User: The target is a histidine-containing phosphotransfer protein from Proteaceae: MAEQGRRMLRSFVLSLYDEGILNVHFLELQTLQDENNPSFVIEVIRSFVHDAGIIIVELNRFLSEPVVDFEGMGSFSHQIKGSSSSIGAHLVNTACVEFQQALDANDREGCIRALNRMNDEYQRVRAKFHTFIQMEESLQSYGADGKSAIGREVLN
The starting design is a 68-residue minibinder: SIEEMLKEAIEKYNNKQYKEAYDIAYKIVKEHKDELSPEQKERLEDLIAKLWIQRGGPEAKDLYKELN

Computed backbone of the complex, before any changes:
């Protein structure tokens, strides 16, 4: 049960890696979780999902104005670009890079295209993160009842 | 050759022989990393990342960072 759940979680993460949705930065994030901070990855995911969602709404508002304030979007753009990179949300991050390039060029249509891609990839990774959290919380709750290991180590 | 070693490592991984795949990947990184084509490097990086996911230990992480 717990061993099977850990294997299923690894297979899920592997599938997200193979699809390019997550990169190795997510794996680095997972290595920071330990017995003293068992909810670390979940907390980072929740913070990212919340903050990135707000940023995407704000960027849409800027681009809806008759006159676009490109400078005003800079801080928002940098924030989501950095957070998507740090969490390993690769496809969100590449959309953020595209957005930043359009923003630097004052290209409204380019910003709109990149933001639409950014939102699409955000919604997709948010759904995957929701599944990850459900699996992880189930396994941690099961482990807290005295069952063995949340499997972070590869057993040969 | 490097290409033969890389193909064998990938085959071992696909057969769930993770220890053996890791040992070959380790040898390539330690002995041949400066001789890798960009395509070979990408395939090796991908293999090591997958070993990191499956193994969960710091050795695959460290090997990934050494290649990069």
């Amino acid at each position: 049960m717990a061993e099977q759940g850990r294997r299923m979680l690894r297979s899920f993460v592997l599938s997200l890696y193979d699809e390019g949705i997550l990169n190795v930065h997510f794996l680095e994030l997972q290595t920071l979780q330990d017995e003293n901070n068992p909810s670390f990855v979940i907390e980072v995911i929740r913070s990212f999902v919340h903050d990135a969602g707000i940023i995407i709404v704000e960027l849409n508002r800027f681009l809806s104005e008759p006159v676009v304030d490109f400078e005003g979007m800079g801080s928002f753009s940098h924030q989501i670009k950095g957070s998507s990179s740090s969490i390993g949300a690769h496809l969100v991050n590449t959309a953020c890079v595209e957005f930043q390039q359009a923003l630097d060029a004052n290209d409204r249509e380019g910003c709109i295209r990149a933001l639409n891609r950014m939102n699409d990839e955000y919604q997709r990774v948010r759904a995957k993160f929701h599944t990850f959290i459900q699996m992880e919380e189930s396994l941690q709750s099961y482990g807290a009842d005295g069952k063995s290991a949340i499997g972070r180590e590869v057993l040969n | 050759s490097i290409e033969e070693m890389l193909k064998e490592a990938i085959e071992k991984y696909n057969n769930k022989q993770y220890k053996e795949a890791y040992d070959i990947a380790y040898k390539i990184v330690k002995e041949h990393k400066d001789e890798l084509s960009p395509e070979q490097k990408e395939r090796l990086e991908d293999l090591i990342a997958k070993l990191w996911i499956q193994r969960g230990g710091p050795e695959a992480k460290d090997l990934y960072k050494e290649l990069n």
Where do they meet?

Advisor: On a helical face of the target, where Val13, Leu14, Tyr17, Val24 and Leu27 form a largely hydrophobic patch beside acidic Asp18 and Glu28. The binder covers it mainly with helices 3 and 4. All structures and outcomes here are computed, and none is confirmed by experiment.

User: What do Trp52Leu and Tyr64Val do in the first trial?

Advisor: They are expected to hurt badly. Binder Trp52, in helix 3, lies against target Val24, Leu27, Glu28 and Thr31, while Tyr64, in helix 4, also meets Val24. The variant has no reliable placement, perhaps because smaller side chains cannot cover that surface.

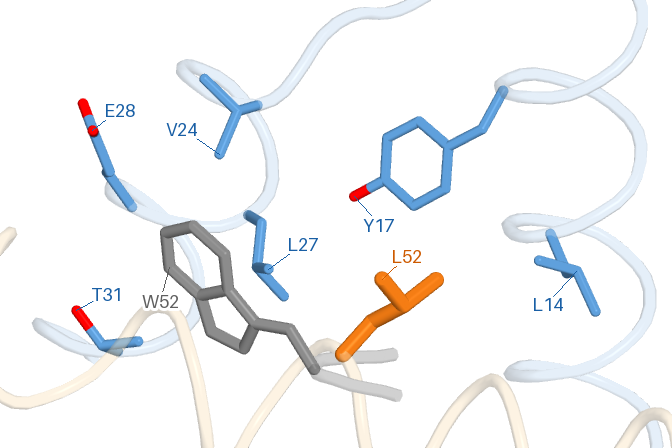
Trp52Leu, with the old side chain gray, the new one orange, and target residues including Val24 and Leu27 blue. In every panel, a dashed line is a polar contact in that particular model; some don't hold up in repeat predictions, and the text doesn't count them.

User: What about Ile53Tyr with Gly56Asp?

Advisor: This pair is expected to hurt severely. Binder Ile53, in helix 3, nestles among target Val13, Leu14, Tyr17 and Leu27; loop residue Gly56 grazes target Arg152 and Glu153. No dependable pose emerges. Tyrosine may fit poorly, or the loop may need glycine's flexibility.

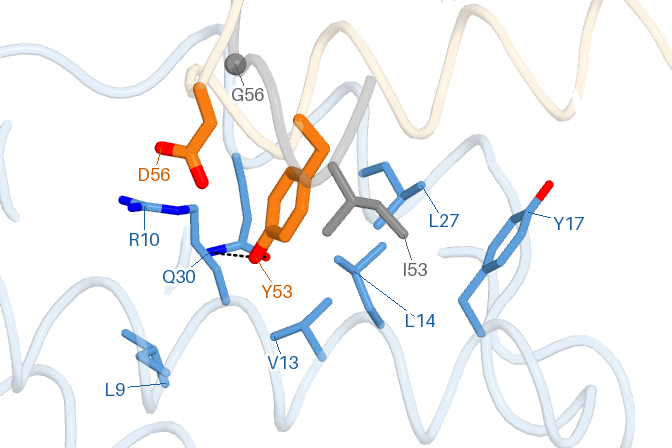
Ile53Tyr and Gly56Asp, with target Val13, Leu14, Tyr17 and Leu27.

User: And Asp46Tyr with Trp52Asn?

Advisor: They are expected to hurt greatly. Binder Asp46, in helix 3, hydrogen-bonds to target Tyr17. Replacing it and the broad Trp52 ring plausibly removes both polar and hydrophobic support, though the new contacts are uncertain.

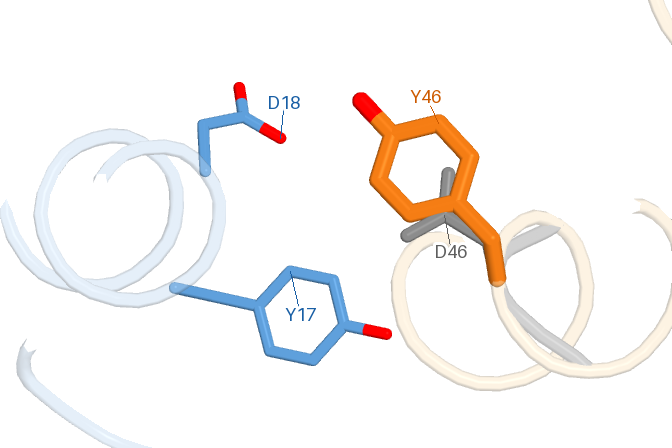
Asp46Tyr laid onto the earlier pose, with target Tyr17 and Asp18.

User: How do Glu45Ile and Tyr64Arg fare?

Advisor: Expect them to hurt a lot. Binder Glu45, in helix 3, only brushes target Tyr17, whereas Tyr64 rests on target Val24. Charged arginine may suit that nonpolar partner poorly, but the variant cannot be placed with confidence.

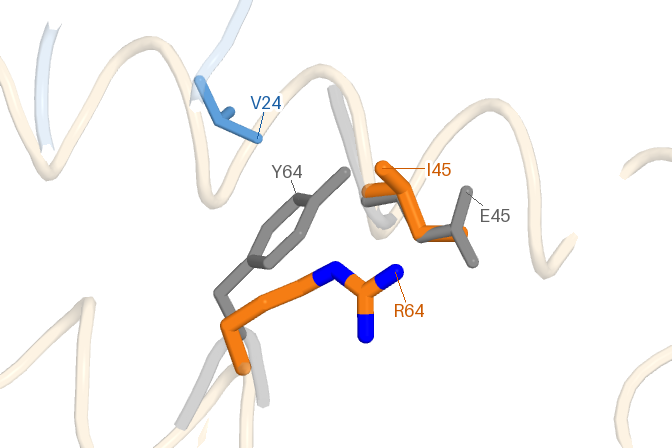
Tyr64Arg and Glu45Ile laid onto the earlier pose, with target Val24.

User: What happens with Ile53Val and Gly56Leu?

Advisor: The changes are expected to hurt sharply, leaving the pose unresolved. Valine is one carbon smaller than isoleucine and may underfill the target's hydrophobic patch, while leucine could crowd the binder's loop.

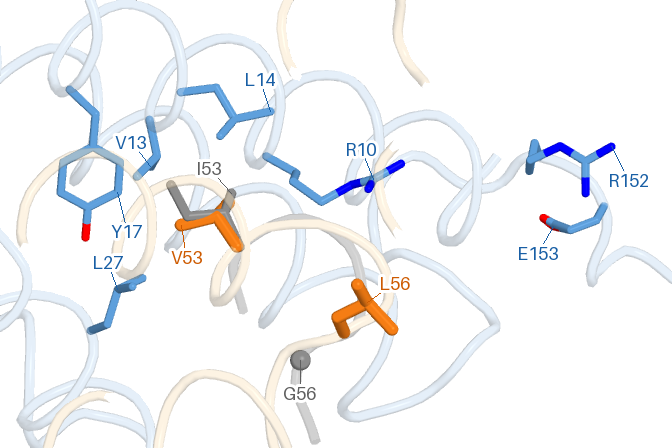
Ile53Val and Gly56Leu, with target Leu14, Tyr17, Leu27, Arg152 and Glu153.

User: And Lys19Phe with Arg55Ile?

Advisor: These are expected to hurt, though less drastically. Binder Lys19, in helix 2, contacts target Asn156; phenylalanine finds no lasting partner. Loop residue Arg55 skims the target's tail from Arg152 to Asn156, while isoleucine skims Gly151 and Arg152. A new backbone hydrogen bond between binder Gly56 and target Gly151 apparently does not compensate.

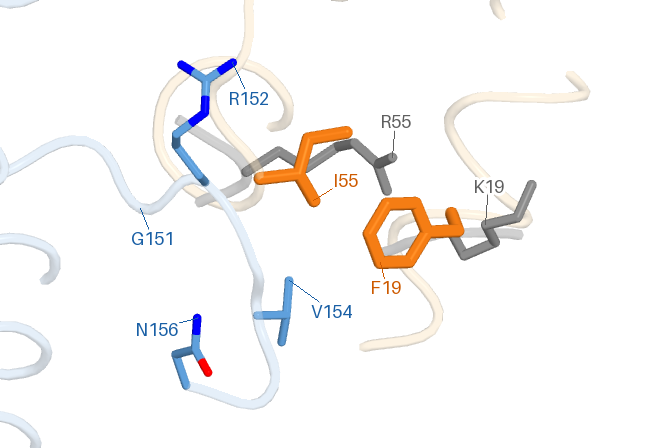
Arg55Ile and Lys19Phe, with target Gly151, Arg152, Val154 and Asn156.

User: What about Lys19His and Ile53Leu?

Advisor: Together they are expected to hurt badly, with no trustworthy pose. Leucine matches isoleucine's size but branches differently, so shape may matter against target Leu14 and Tyr17. Replacing binder Lys19 could also contribute.

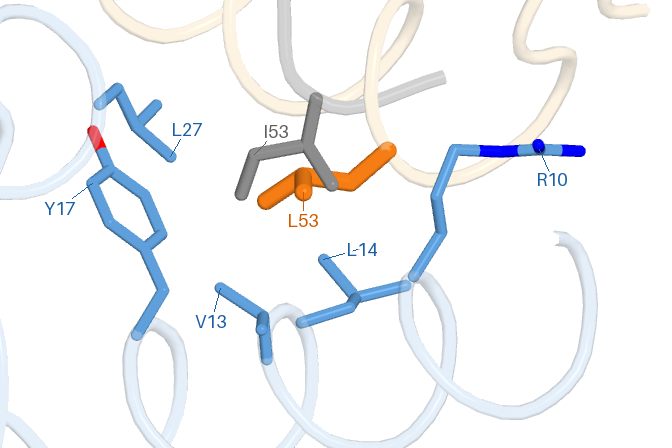
Ile53Leu, with target Val13, Leu14, Tyr17 and Leu27.

User: How about Trp52Ile with Tyr64Ser?

Advisor: This trial's changes are expected to hurt heavily. Both binder rings over target Val24 disappear, and the placement becomes uncertain. As with leucine at position 52, hydrophobicity alone may not replace a broad aromatic surface.

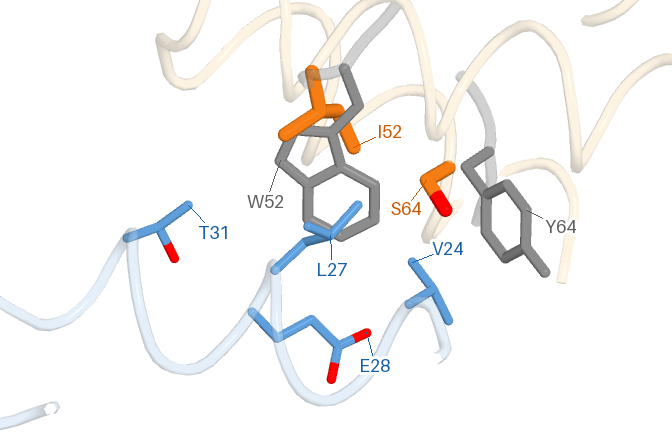
Trp52Ile and Tyr64Ser, with target Val24, Leu27, Glu28 and Thr31.

User: What do Glu35Ser and Lys50Tyr do?

Advisor: They are expected to hurt greatly. Binder Lys50, in helix 3, lies along target Leu14 and Tyr17 and forms a salt bridge with Asp18. In a different pose, tyrosine meets target Leu27, Ile150, Gly151 and Val154, hydrogen-bonding to the backbone of Ile150 and Gly151. Binder position 35, in helix 2, has no stable contact either way, so losing lysine seems the likelier cause.

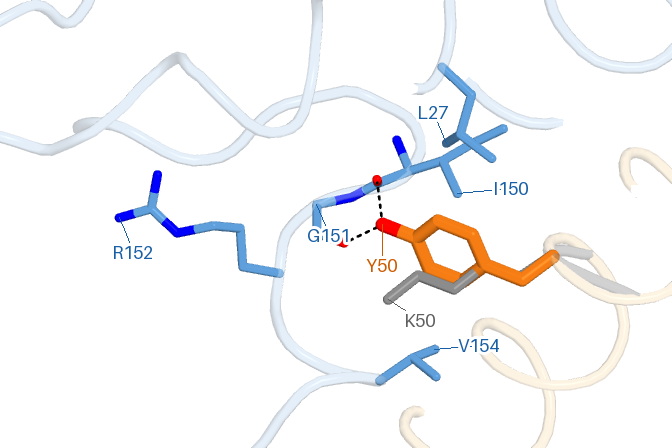
Lys50Tyr, with the old binder laid onto the new pose beside target Leu27, Ile150, Gly151 and Val154.

User: And Ala49Gly with Leu51Ile?

Advisor: Expect these helix 3 changes to hurt severely. Binder Ala49 sits against target Tyr17, while Leu51 has no consistent target partner. The variant lacks a reliable pose; glycine removes the contacting methyl group and may loosen the helix.

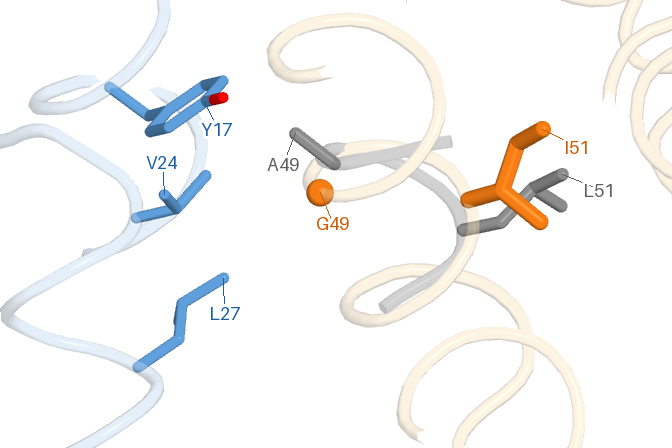
Ala49Gly and Leu51Ile, with target Tyr17, Val24 and Leu27.

User: What about Gln54Arg and Lys61Glu?

Advisor: The pair is expected to hurt a great deal. Binder position 54, in helix 3, goes from grazing target Arg10 and Leu14 to packing against Leu14. Position 61, in helix 4, likewise settles onto target Thr31. However, the salt bridges from binder Lys50 to target Asp18 and binder Lys65 to target Glu28 vanish. The new glutamate may repel Glu28.

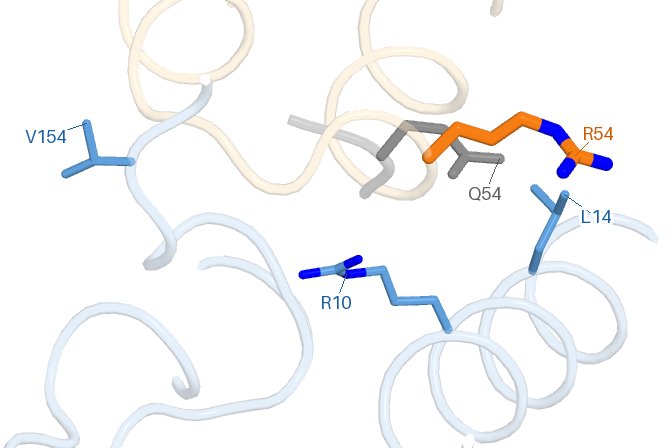
Gln54Arg, with target Arg10, Leu14 and Val154.

User: How do Tyr13Trp and Lys61Arg fare?

Advisor: They are expected to help, and both carry forward into the running best, until now the starting design. In binder helix 1, Tyr13 only brushes target Leu14, whereas the larger tryptophan packs against it. Binder Lys61 grazes target Thr31, but arginine forms a salt bridge with Glu28. These gains seem to outweigh binder Trp52 losing contact with Thr31, although neither change can be credited alone.

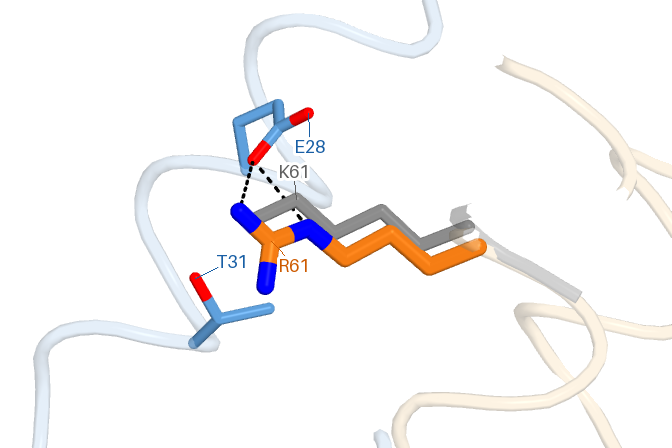
Lys61Arg, with target Glu28 and Thr31.

User: From there, what do Trp52His and Gln54Glu do?

Advisor: They are expected to hurt badly. The pose shifts: tryptophan's packing against target Val24, Leu27 and Glu28 gives way to a histidine hydrogen bond with target Asp18. Binder position 54 trades a faint touch on target Arg10 for faint ones on Val24 and Leu27. The large ring may help hold the orientation.

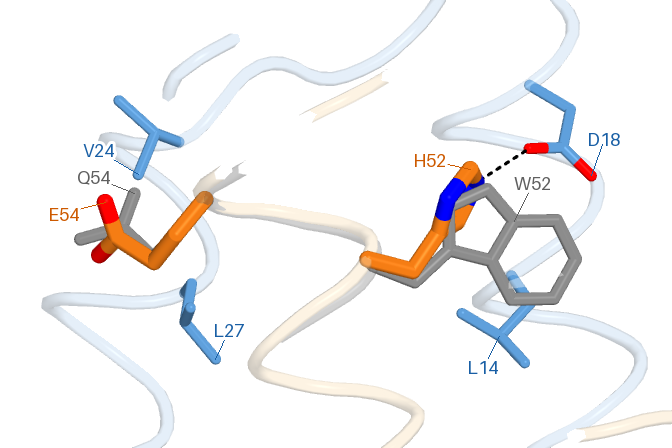
Trp52His and Gln54Glu, with the old binder laid onto the new pose beside target Asp18, Val24 and Leu27.

User: And Pro58Asp with Tyr64Val?

Advisor: This combination is expected to hurt sharply, and its contacts are unresolved. Binder Pro58 makes no lasting target contact but may shape its loop, while valine probably covers target Val24 less well than tyrosine.

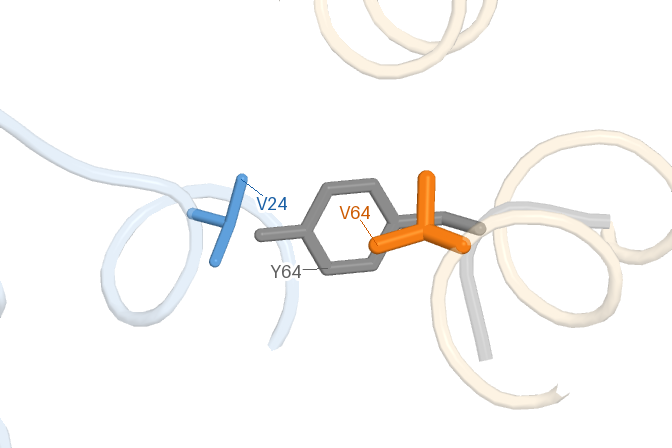
Tyr64Val laid onto the earlier pose, with target Val24.

User: What happens with Asp46Leu and Arg55Asp?

Advisor: Expect them to hurt greatly, with no convincing pose. Leucine's side chain cannot make binder Asp46's hydrogen bond to target Tyr17. Binder Arg55 has no regular partner in the running best, so contacts do not explain its share.

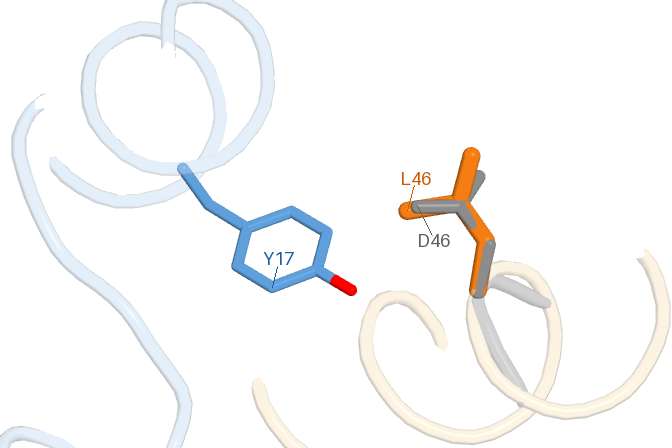
Asp46Leu laid onto the earlier pose, with target Tyr17.

User: How about Gln54Glu and Tyr64Val?

Advisor: These are expected to hurt heavily, leaving the placement uncertain. Binder Gln54 only skims target Arg10, so losing tyrosine's packing against target Val24 is a plausible cause. Every trial replacing Tyr64 so far fares poorly, though always alongside another change.

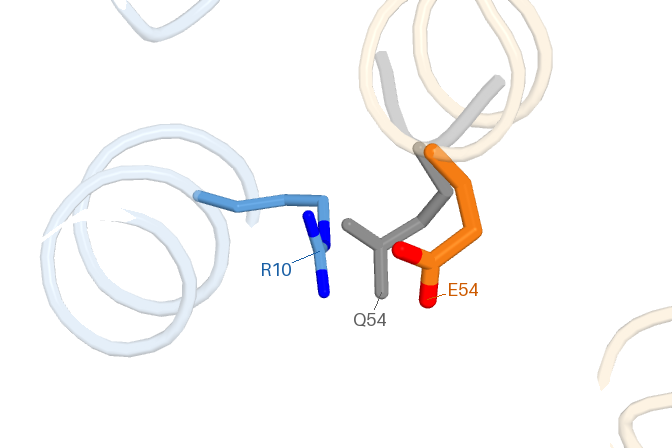
Gln54Glu, with target Arg10.

User: What about Arg55Gln and Glu59Asp?

Advisor: These loop changes are expected to help, and both join the running best. Where binder Arg55 has no steady partner, glutamine rests against target Arg10. A neutral polar side chain may approach that positive charge more easily. Binder position 59 makes no persistent contact before or after, so any contribution from it is unexplained.

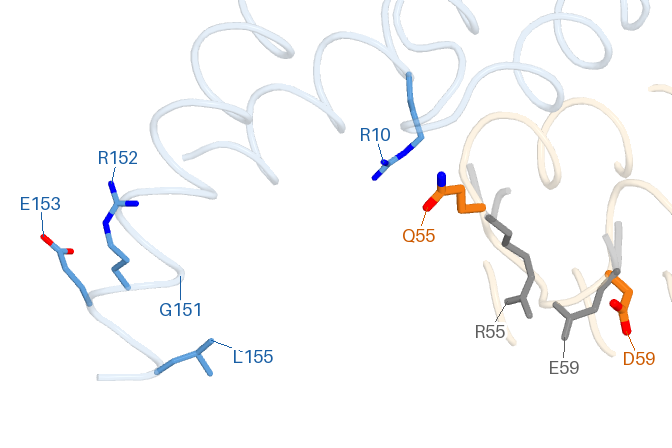
Arg55Gln and Glu59Asp, with target Arg10, Gly151, Arg152, Glu153 and Leu155.

User: Which design is best overall?

Advisor: The one carrying Tyr13Trp, Arg55Gln, Glu59Asp and Lys61Arg: SIEEMLKEAIEKWNNKQYKEAYDIAYKIVKEHKDELSPEQKERLEDLIAKLWIQQGGPDARDLYKELN
It is predicted to be far better than the start, with a confidently modelled interface.

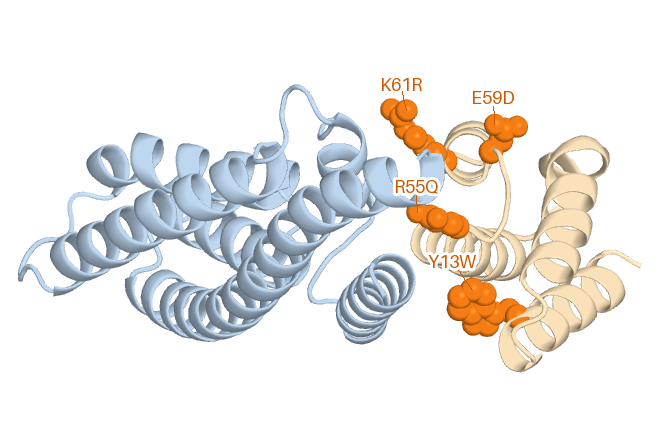
The final complex, with the target pale blue, the binder pale orange, and side chains that differ from the start as orange spheres.

User: What does this target want from a binder?

Advisor: The predictions favor a closely fitted hydrophobic center. Binder Ile53 sits among target Val13, Leu14, Tyr17 and Leu27, small Ala49 meets Tyr17, and aromatic Trp52 and Tyr64 cover the area around target Val24.

Around that center, they favor complementary polar groups: binder Asp46 for target Tyr17, positive Lys50 for target Asp18, and positive Arg61 and Lys65 for target Glu28. Binder Trp13 and Gln54 add packing against target Leu14, as neutral Gln55 does against target Arg10.

They disfavor replacing the aromatics at binder positions 52 and 64, reshaping Ile53, losing the polar pairings, or putting an acid at position 61. Because every trial pairs two changes, each single-position preference remains an inference.